Side-chain changes in a minibinder for a Rotaria DDE Tnp4 domain-containing protein

The target is a DDE Tnp4 domain-containing protein from Rotaria.

Target sequence: MDSRNTTHGSEEHHKLIVDSTSIAIPQPEDSQQRKAYFYSKSATNYAFKIQLACDFNHRIVHVSDCYLGSVHDLTILRESGLLEHVNDSVQIIADKAYIGKEYVITPKKKPHRGELTTEEKNFNYDINSTRAAIENINQRIKTFAILGTIYRGAIGDFDKITKISQVVCALCNLNLIKHPIRK

Starting binder sequence: SNMSKKEQKKEFKKEVKVLKKLVKERKNEEYMEVFKLSKEEAKKVLDKKFDEYADKGDIEKAFIYLIMALYLVSDDEEFRKEFKEIFKKYVKSQ

Structure prediction before any mutation:
Amino acid sequence: MDSRNTTHGSEEHHKLIVDSTSIAIPQPEDSQQRKAYFYSKSATNYAFKIQLACDFNHRIVHVSDCYLGSVHDLTILRESGLLEHVNDSVQIIADKAYIGKEYVITPKKKPHRGELTTEEKNFNYDINSTRAAIENINQRIKTFAILGTIYRGAIGDFDKITKISQVVCALCNLNLIKHPIRK
Amino acid sequence: SNMSKKEQKKEFKKEVKVLKKLVKERKNEEYMEVFKLSKEEAKKVLDKKFDEYADKGDIEKAFIYLIMALYLVSDDEEFRKEFKEIFKKYVKSQ
């Protein structure tokens, strides 16, 4: 059964969709912590991040340790261990924050003066349509108040935050079996 | 906080819906003993139980204890009382 699913979706099993999600925290009192946790897209301007990967069956297959909000998404990808668990043929679909890695498929960037070609626009549309699944997964994760509002636990306890994130993602996987993301 | 009371109540109802399903499948008297504890003792017990079940891979029990910790040690007395009533009623009806 699994080999037939692998064969049926072989191109899809060679692709992972990667994105980061941020969890807002209160403003830290310490100035070095404020720099470390700074993330302008957070509601409080401070966050920690986790990085997720899902497959084309829309299952979450990777949840990173938590990272400081100021850490760039490409750095998380290099350091989270995901790349050590995939073979060289696996393609990673991600947003523009991951530009610069040949094994990562990202949208084409608009040139300084000019427009994207029609082919580049179509390519970007296909990538963005494929990424809709992980955006839905991020929204489902954020329906859990512990991650979807300002985090009220100890921000220095990275192991606990990582465990909470793993539990919530695992529960999302159980819910996705019962309520699949439509294609 | 940055979240209004109305928004907090909406999120509470969503989590209680998930919790009701999980408790139905994992009912035991263990959960009810926590209600006898002080908020500080309950926090310690709930954090420990969350870690134990998360480490064992019992995701549904880990989530039950996570939600109990979120609402049983909350400073918002309205949510604490409402959660206790719903949880006790649901466990009792099983």

All structures and binding outcomes described here are computed predictions, not laboratory measurements.

Design 1. The starting binder is the first template, meaning the best design so far. What do N2Y and F50D do to it? Binder Asn2 has no lasting target contact, while Phe50, in helix 3, rests against target Lys160, Lys163, Ile164 and Val167.

Prediction: The design is expected to bind more weakly and cannot be placed reliably. A charge probably suits this largely nonpolar contact poorly, though the two changes are not separated.

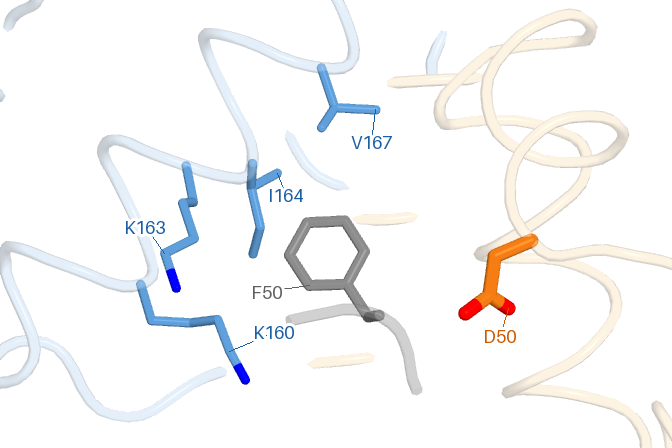
F50D overlaid on the template's pose near target Lys160, Lys163, Ile164 and Val167, with the old side chain gray, the new one orange and target residues blue. Dashes in these pictures mark polar contacts in a single prediction; the text follows the consensus of the predictions, so the two can differ.

Design 2. What follows from L70Y and Y71M in helix 4? Binder Leu70 only grazes target Ile146, as Tyr71 does target Ala145.

Prediction: Weaker binding is predicted, with an uncertain binding position. The faint original contacts do not explain the loss.

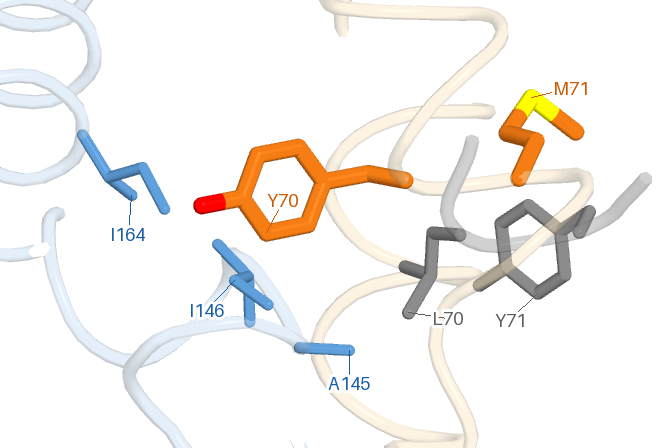
L70Y and Y71M overlaid on the template's pose near target Ala145, Ile146 and Ile164.

Design 3. How does E11V fare? Binder Glu11, in helix 1, just reaches target Ala145.

Prediction: This design is predicted to bind far more tightly and becomes the template. Val11 settles against Ala145, whose methyl group probably suits a small nonpolar neighbor better than a carboxylate.

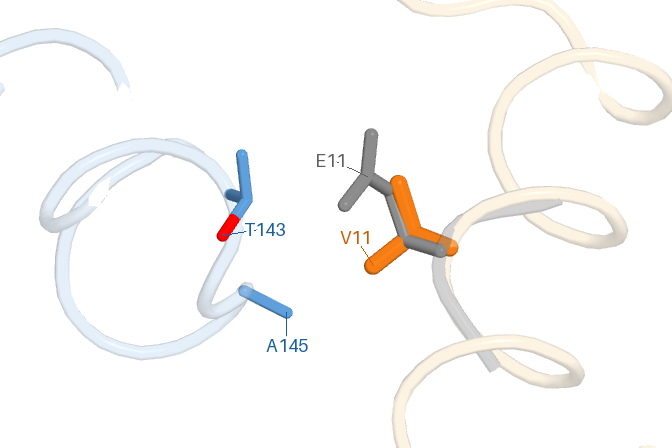
E11V beside target Thr143 and Ala145.

Design 4. What about M3L with F50L? Binder Met3, in a loop, lies against target Thr149, and Phe50 covers target Lys160, Lys163, Ile164 and Val167.

Prediction: Modelled binding is far weaker, and no dependable arrangement emerges. Leucine may fill the ring's space poorly, but M3L could also contribute.

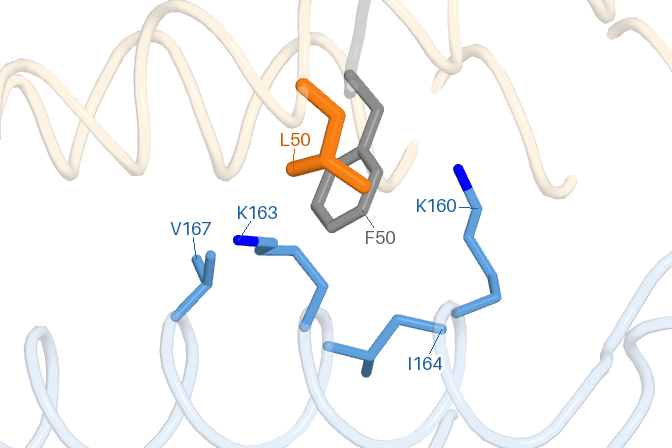
F50L near target Lys160, Lys163, Ile164 and Val167.

Design 5. What happens with I59N and Y71W? Binder Ile59, in helix 4, contacts target Val167, Ala170 and Leu171, while Tyr71 skims target Ala145.

Prediction: The pair is predicted to bind more tightly, and both changes enter the template. Asn59 keeps Val167 and Ala170, Trp71 brushes target Arg152, and binder Leu70 now presses against target Ile146. That added packing may help, but neither change can be credited alone.

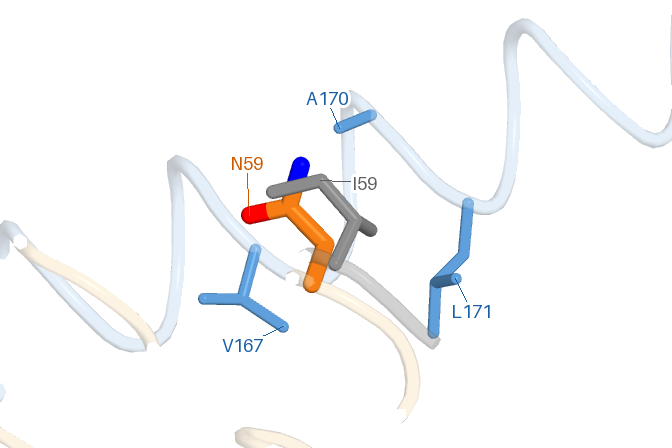
I59N beside target Val167, Ala170 and Leu171.

Design 6. How do N59S and I67A compare with the template? Binder Asn59 touches target Val167 and Ala170, and Ile67 has no persistent target partner.

Prediction: Much weaker binding is expected. Ser59 retains only Val167, so it may be too short; trimming Ile67 could also disturb the binder's own packing.

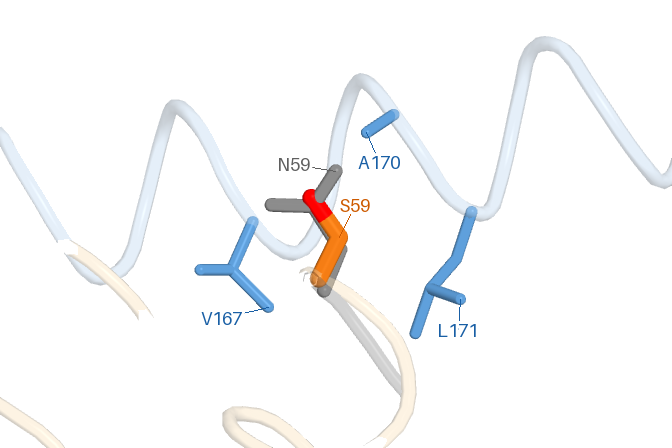
N59S beside target Val167, Ala170 and Leu171.

Design 7. What comes of combining F50L, N59E and F63L? Binder Phe50 and Asn59 lie along the target helix carrying Lys160 through Ala170, and Phe63, in helix 4, meets target Phe144, Val167 and Leu171.

Prediction: The design is computed to bind far more weakly, without a trustworthy placement. Removing two rings and adding a charge beside nonpolar residues could each be costly.

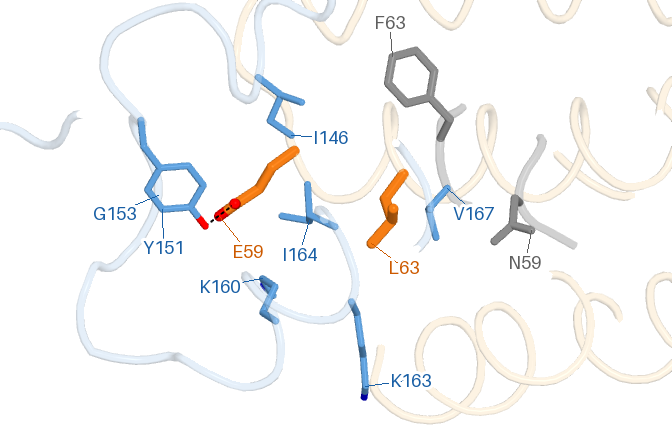
F63L and N59E, with target residues including Ile146, Ile164 and Val167.

Design 8. What does L70N do? In the template, binder Leu70 leans on target Ile146 and Arg152.

Prediction: It is predicted to bind more weakly. Asn70 merely grazes target Ala145, and the lost packing apparently outweighs a hydrogen bond gained between binder Lys14 and target Thr143.

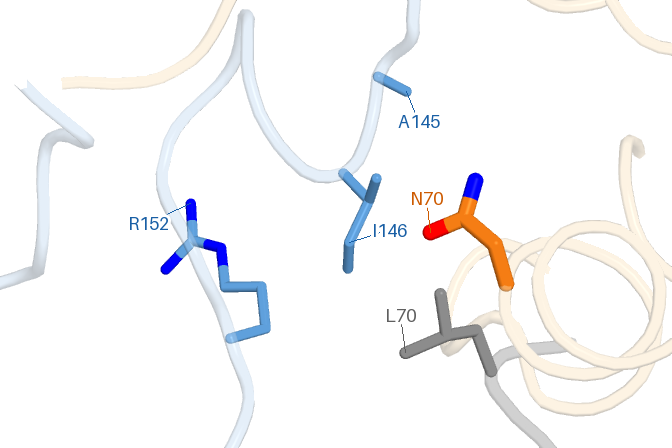
L70N near target Ala145, Ile146 and Arg152.

Design 9. How does F50M fare? The binder's Phe50 ring spans target Lys160, Lys163, Ile164 and Val167.

Prediction: Computed binding weakens. Met50 holds only Lys163 and Ile164, suggesting that a flexible chain covers this surface less well than a broad ring.

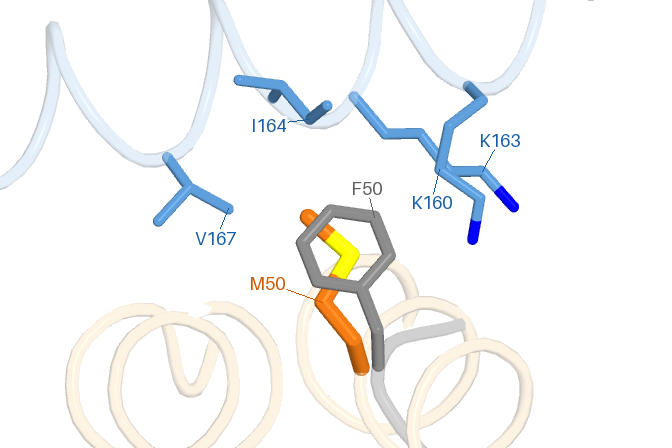
F50M beside target Lys160, Lys163, Ile164 and Val167.

Design 10. What is the effect of D51W? Binder Asp51, in helix 3, forms a salt bridge with target Lys163.

Prediction: The variant is expected to bind far more weakly, and its position is uncertain. Losing the charge pair, adding bulk, or both may be responsible.

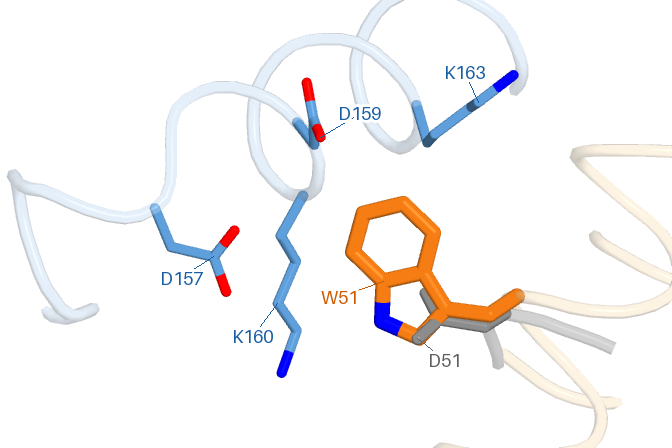
D51W near target Asp157, Asp159, Lys160 and Lys163.

Design 11. What about M3T? Binder Met3 has only a glancing contact with target Thr149 in this template.

Prediction: Predicted binding is about the same, so the template stays. Thr3 makes no lasting contact, and there was probably little to lose.

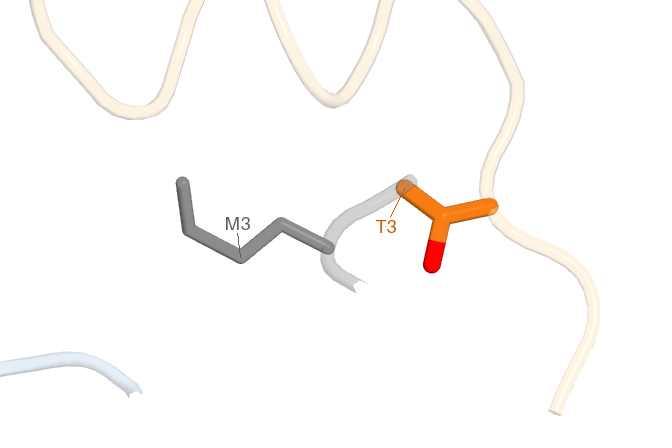
M3T with the earlier binder overlaid on the new pose, and no target residue near enough to draw.

Design 12. What do M3N and D55Y do together? Binder Met3 skims target Thr149, and Asp55, in helix 3, makes another salt bridge to target Lys163.

Prediction: Far weaker binding is predicted, with no reliable placement. Since position 3 tolerates threonine, replacing Asp55 is the likelier cause, although it is not tested alone.

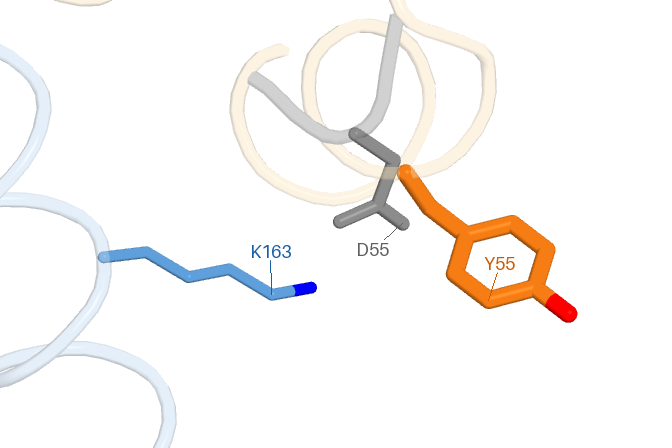
D55Y overlaid on the template's pose beside target Lys163.

Design 13. How does V11N compare? Binder Val11 sits against target Ala145.

Prediction: The design is modelled to bind much more weakly. Asn11 still touches Ala145, so contacts alone do not explain this. With glutamate also trailing valine, the site seems to prefer a nonpolar group.

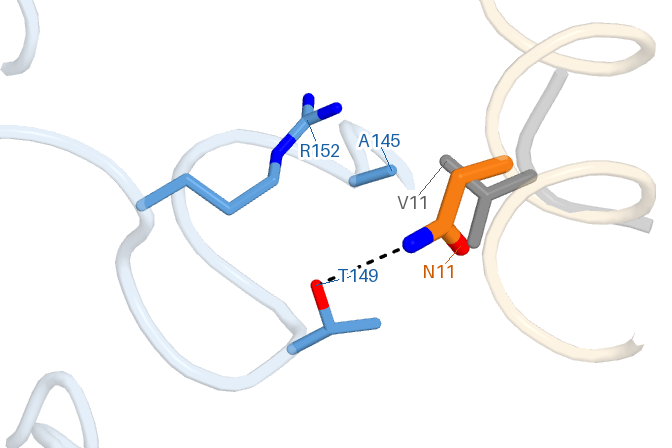
V11N near target Ala145, Thr149 and Arg152.

Design 14. What follows from K14E and L70F? Binder Lys14, in helix 1, lies against target Thr143 and hydrogen-bonds to its backbone, while Leu70 contacts target Ile146 and Arg152.

Prediction: Expected binding is far weaker. The binder shifts, Glu14 has no stable contact, and Phe70 meets target Ala145 and Ile146. Glutamate cannot donate lysine's hydrogen bond, which may matter, as may the larger side chain at position 70.

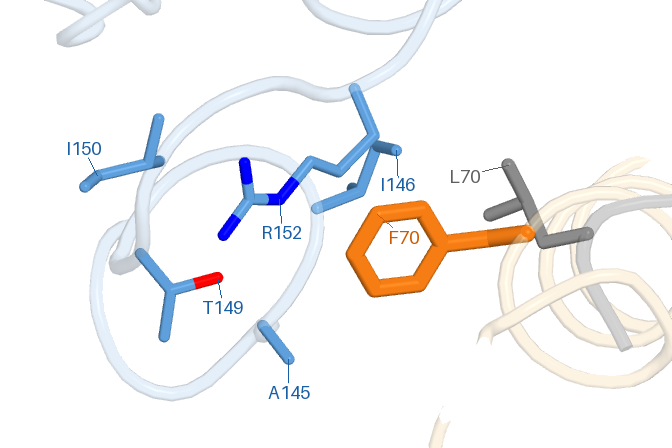
L70F among target Ala145, Ile146, Thr149, Ile150 and Arg152.

Design 15. What happens with L66F, W71Y and V73E, all in helix 4? Binder Leu66 contacts target Ile146 and Ile164, Trp71 brushes target Arg152, and Val73 has no regular target partner.

Prediction: This combination is predicted to bind more tightly and becomes the template. Phe66 keeps both isoleucines and adds target Lys160, the restored Tyr71 hydrogen-bonds to Arg152, and Glu73 makes no lasting contact. Binder Met3 gains target Ile150 and Arg152, and Asn59 gains target Leu171, while binder Phe50 and Leu70 lose target Val167 and Ile146, respectively. The added ring and hydrogen bond plausibly help, but their shares are unknown.

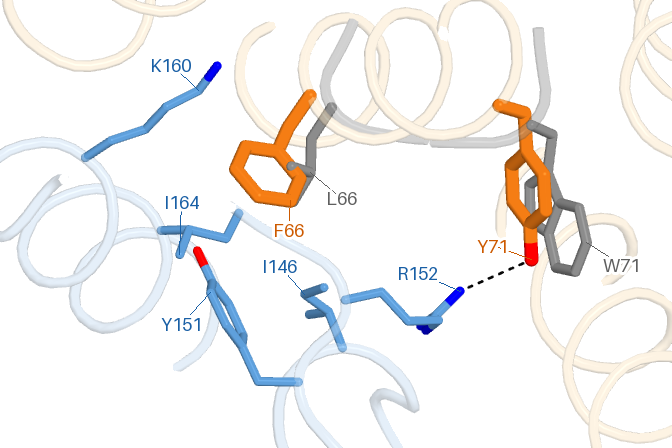
L66F and W71Y near target Ile146, Tyr151, Arg152, Lys160 and Ile164.

Design 16. How do K14R and F63I fare? Binder Lys14 hydrogen-bonds to the backbone of target Thr143, and Phe63 nestles among target Phe144, Val168 and Leu171.

Prediction: The pair is computed to bind far more weakly. Arg14 bonds to the backbones of target Lys142 and Thr143 and touches Ala145. Ile63 loses Val168, and binder Met3 loses target Ile150. Isoleucine may underfill the ring's hydrophobic site.

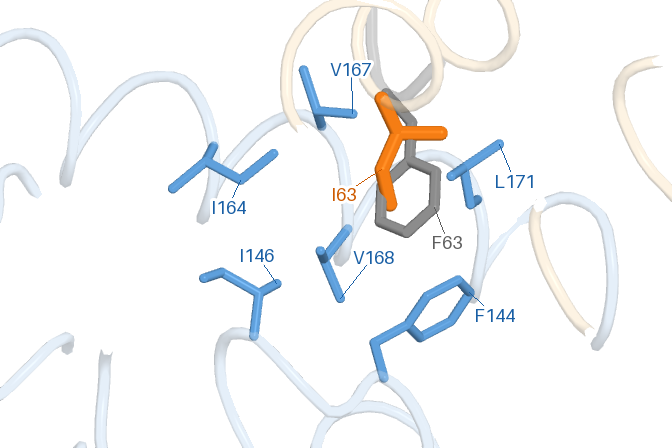
F63I with target residues including Phe144, Val168 and Leu171.

Design 17. What does E60V do? Binder Glu60, in helix 4, lightly touches target Leu171 and Leu174.

Prediction: Modelled binding is essentially unchanged, and the template is kept. Val60 only skims Leu171, so the position is probably peripheral.

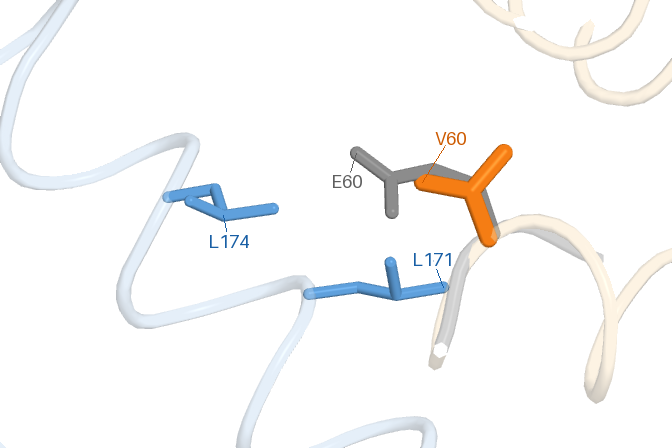
E60V near target Leu171 and Leu174.

Design 18. What about K14R alone? Binder Lys14 rests on target Thr143 and bonds to its backbone.

Prediction: It is predicted to bind about as tightly as the template and is not carried forward. Arg14 keeps the Thr143 bond, adds one to the backbone of target Lys142 and touches target Ala145. This tolerance points to F63I as the likely cause of the loss in design 16.

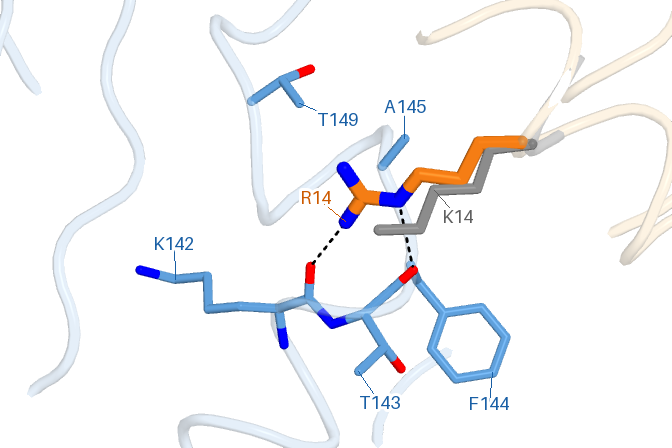
K14R beside target Lys142, Thr143, Phe144, Ala145 and Thr149.

Design 15 ranks best overall and is predicted to bind far more tightly than the start, with a confidently modelled interface. It carries E11V, I59N, L66F and V73E, with position 71 back at tyrosine.

Its sequence: SNMSKKEQKKVFKKEVKVLKKLVKERKNEEYMEVFKLSKEEAKKVLDKKFDEYADKGDNEKAFIYFIMALYLESDDEEFRKEFKEIFKKYVKSQ

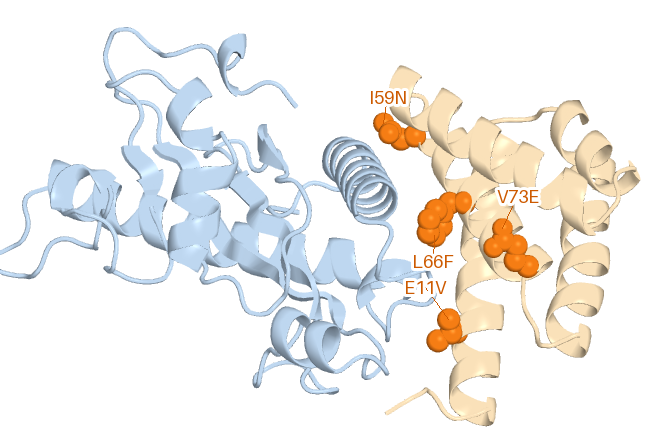
The whole final complex, with the target pale blue, the binder pale orange and side chains that differ from the start as orange spheres.

The predictions favor aromatic rings along the target helix that carries Lys160 through Leu171: binder Phe50, Phe63 and, with less direct evidence, Phe66. Beside them, acidic binder residues pair with target lysines, Asp51 and Asp55 with Lys163 and Asp47 with Lys160. Binder Asn59 covers target Val167, Ala170 and Leu171, though its merit is never isolated.

Along target Thr143 to Arg152, the predictions favor a small nonpolar valine at binder position 11, lysine or arginine at 14 to bond with the backbone, and leucine at 70. Binder Glu15 and Tyr71 give target Arg152 polar partners. The changes to avoid are shrinking the rings at 50 and 63, replacing the acids at 51 and 55 with bulky aromatics, and putting polar side chains at 11 or 70.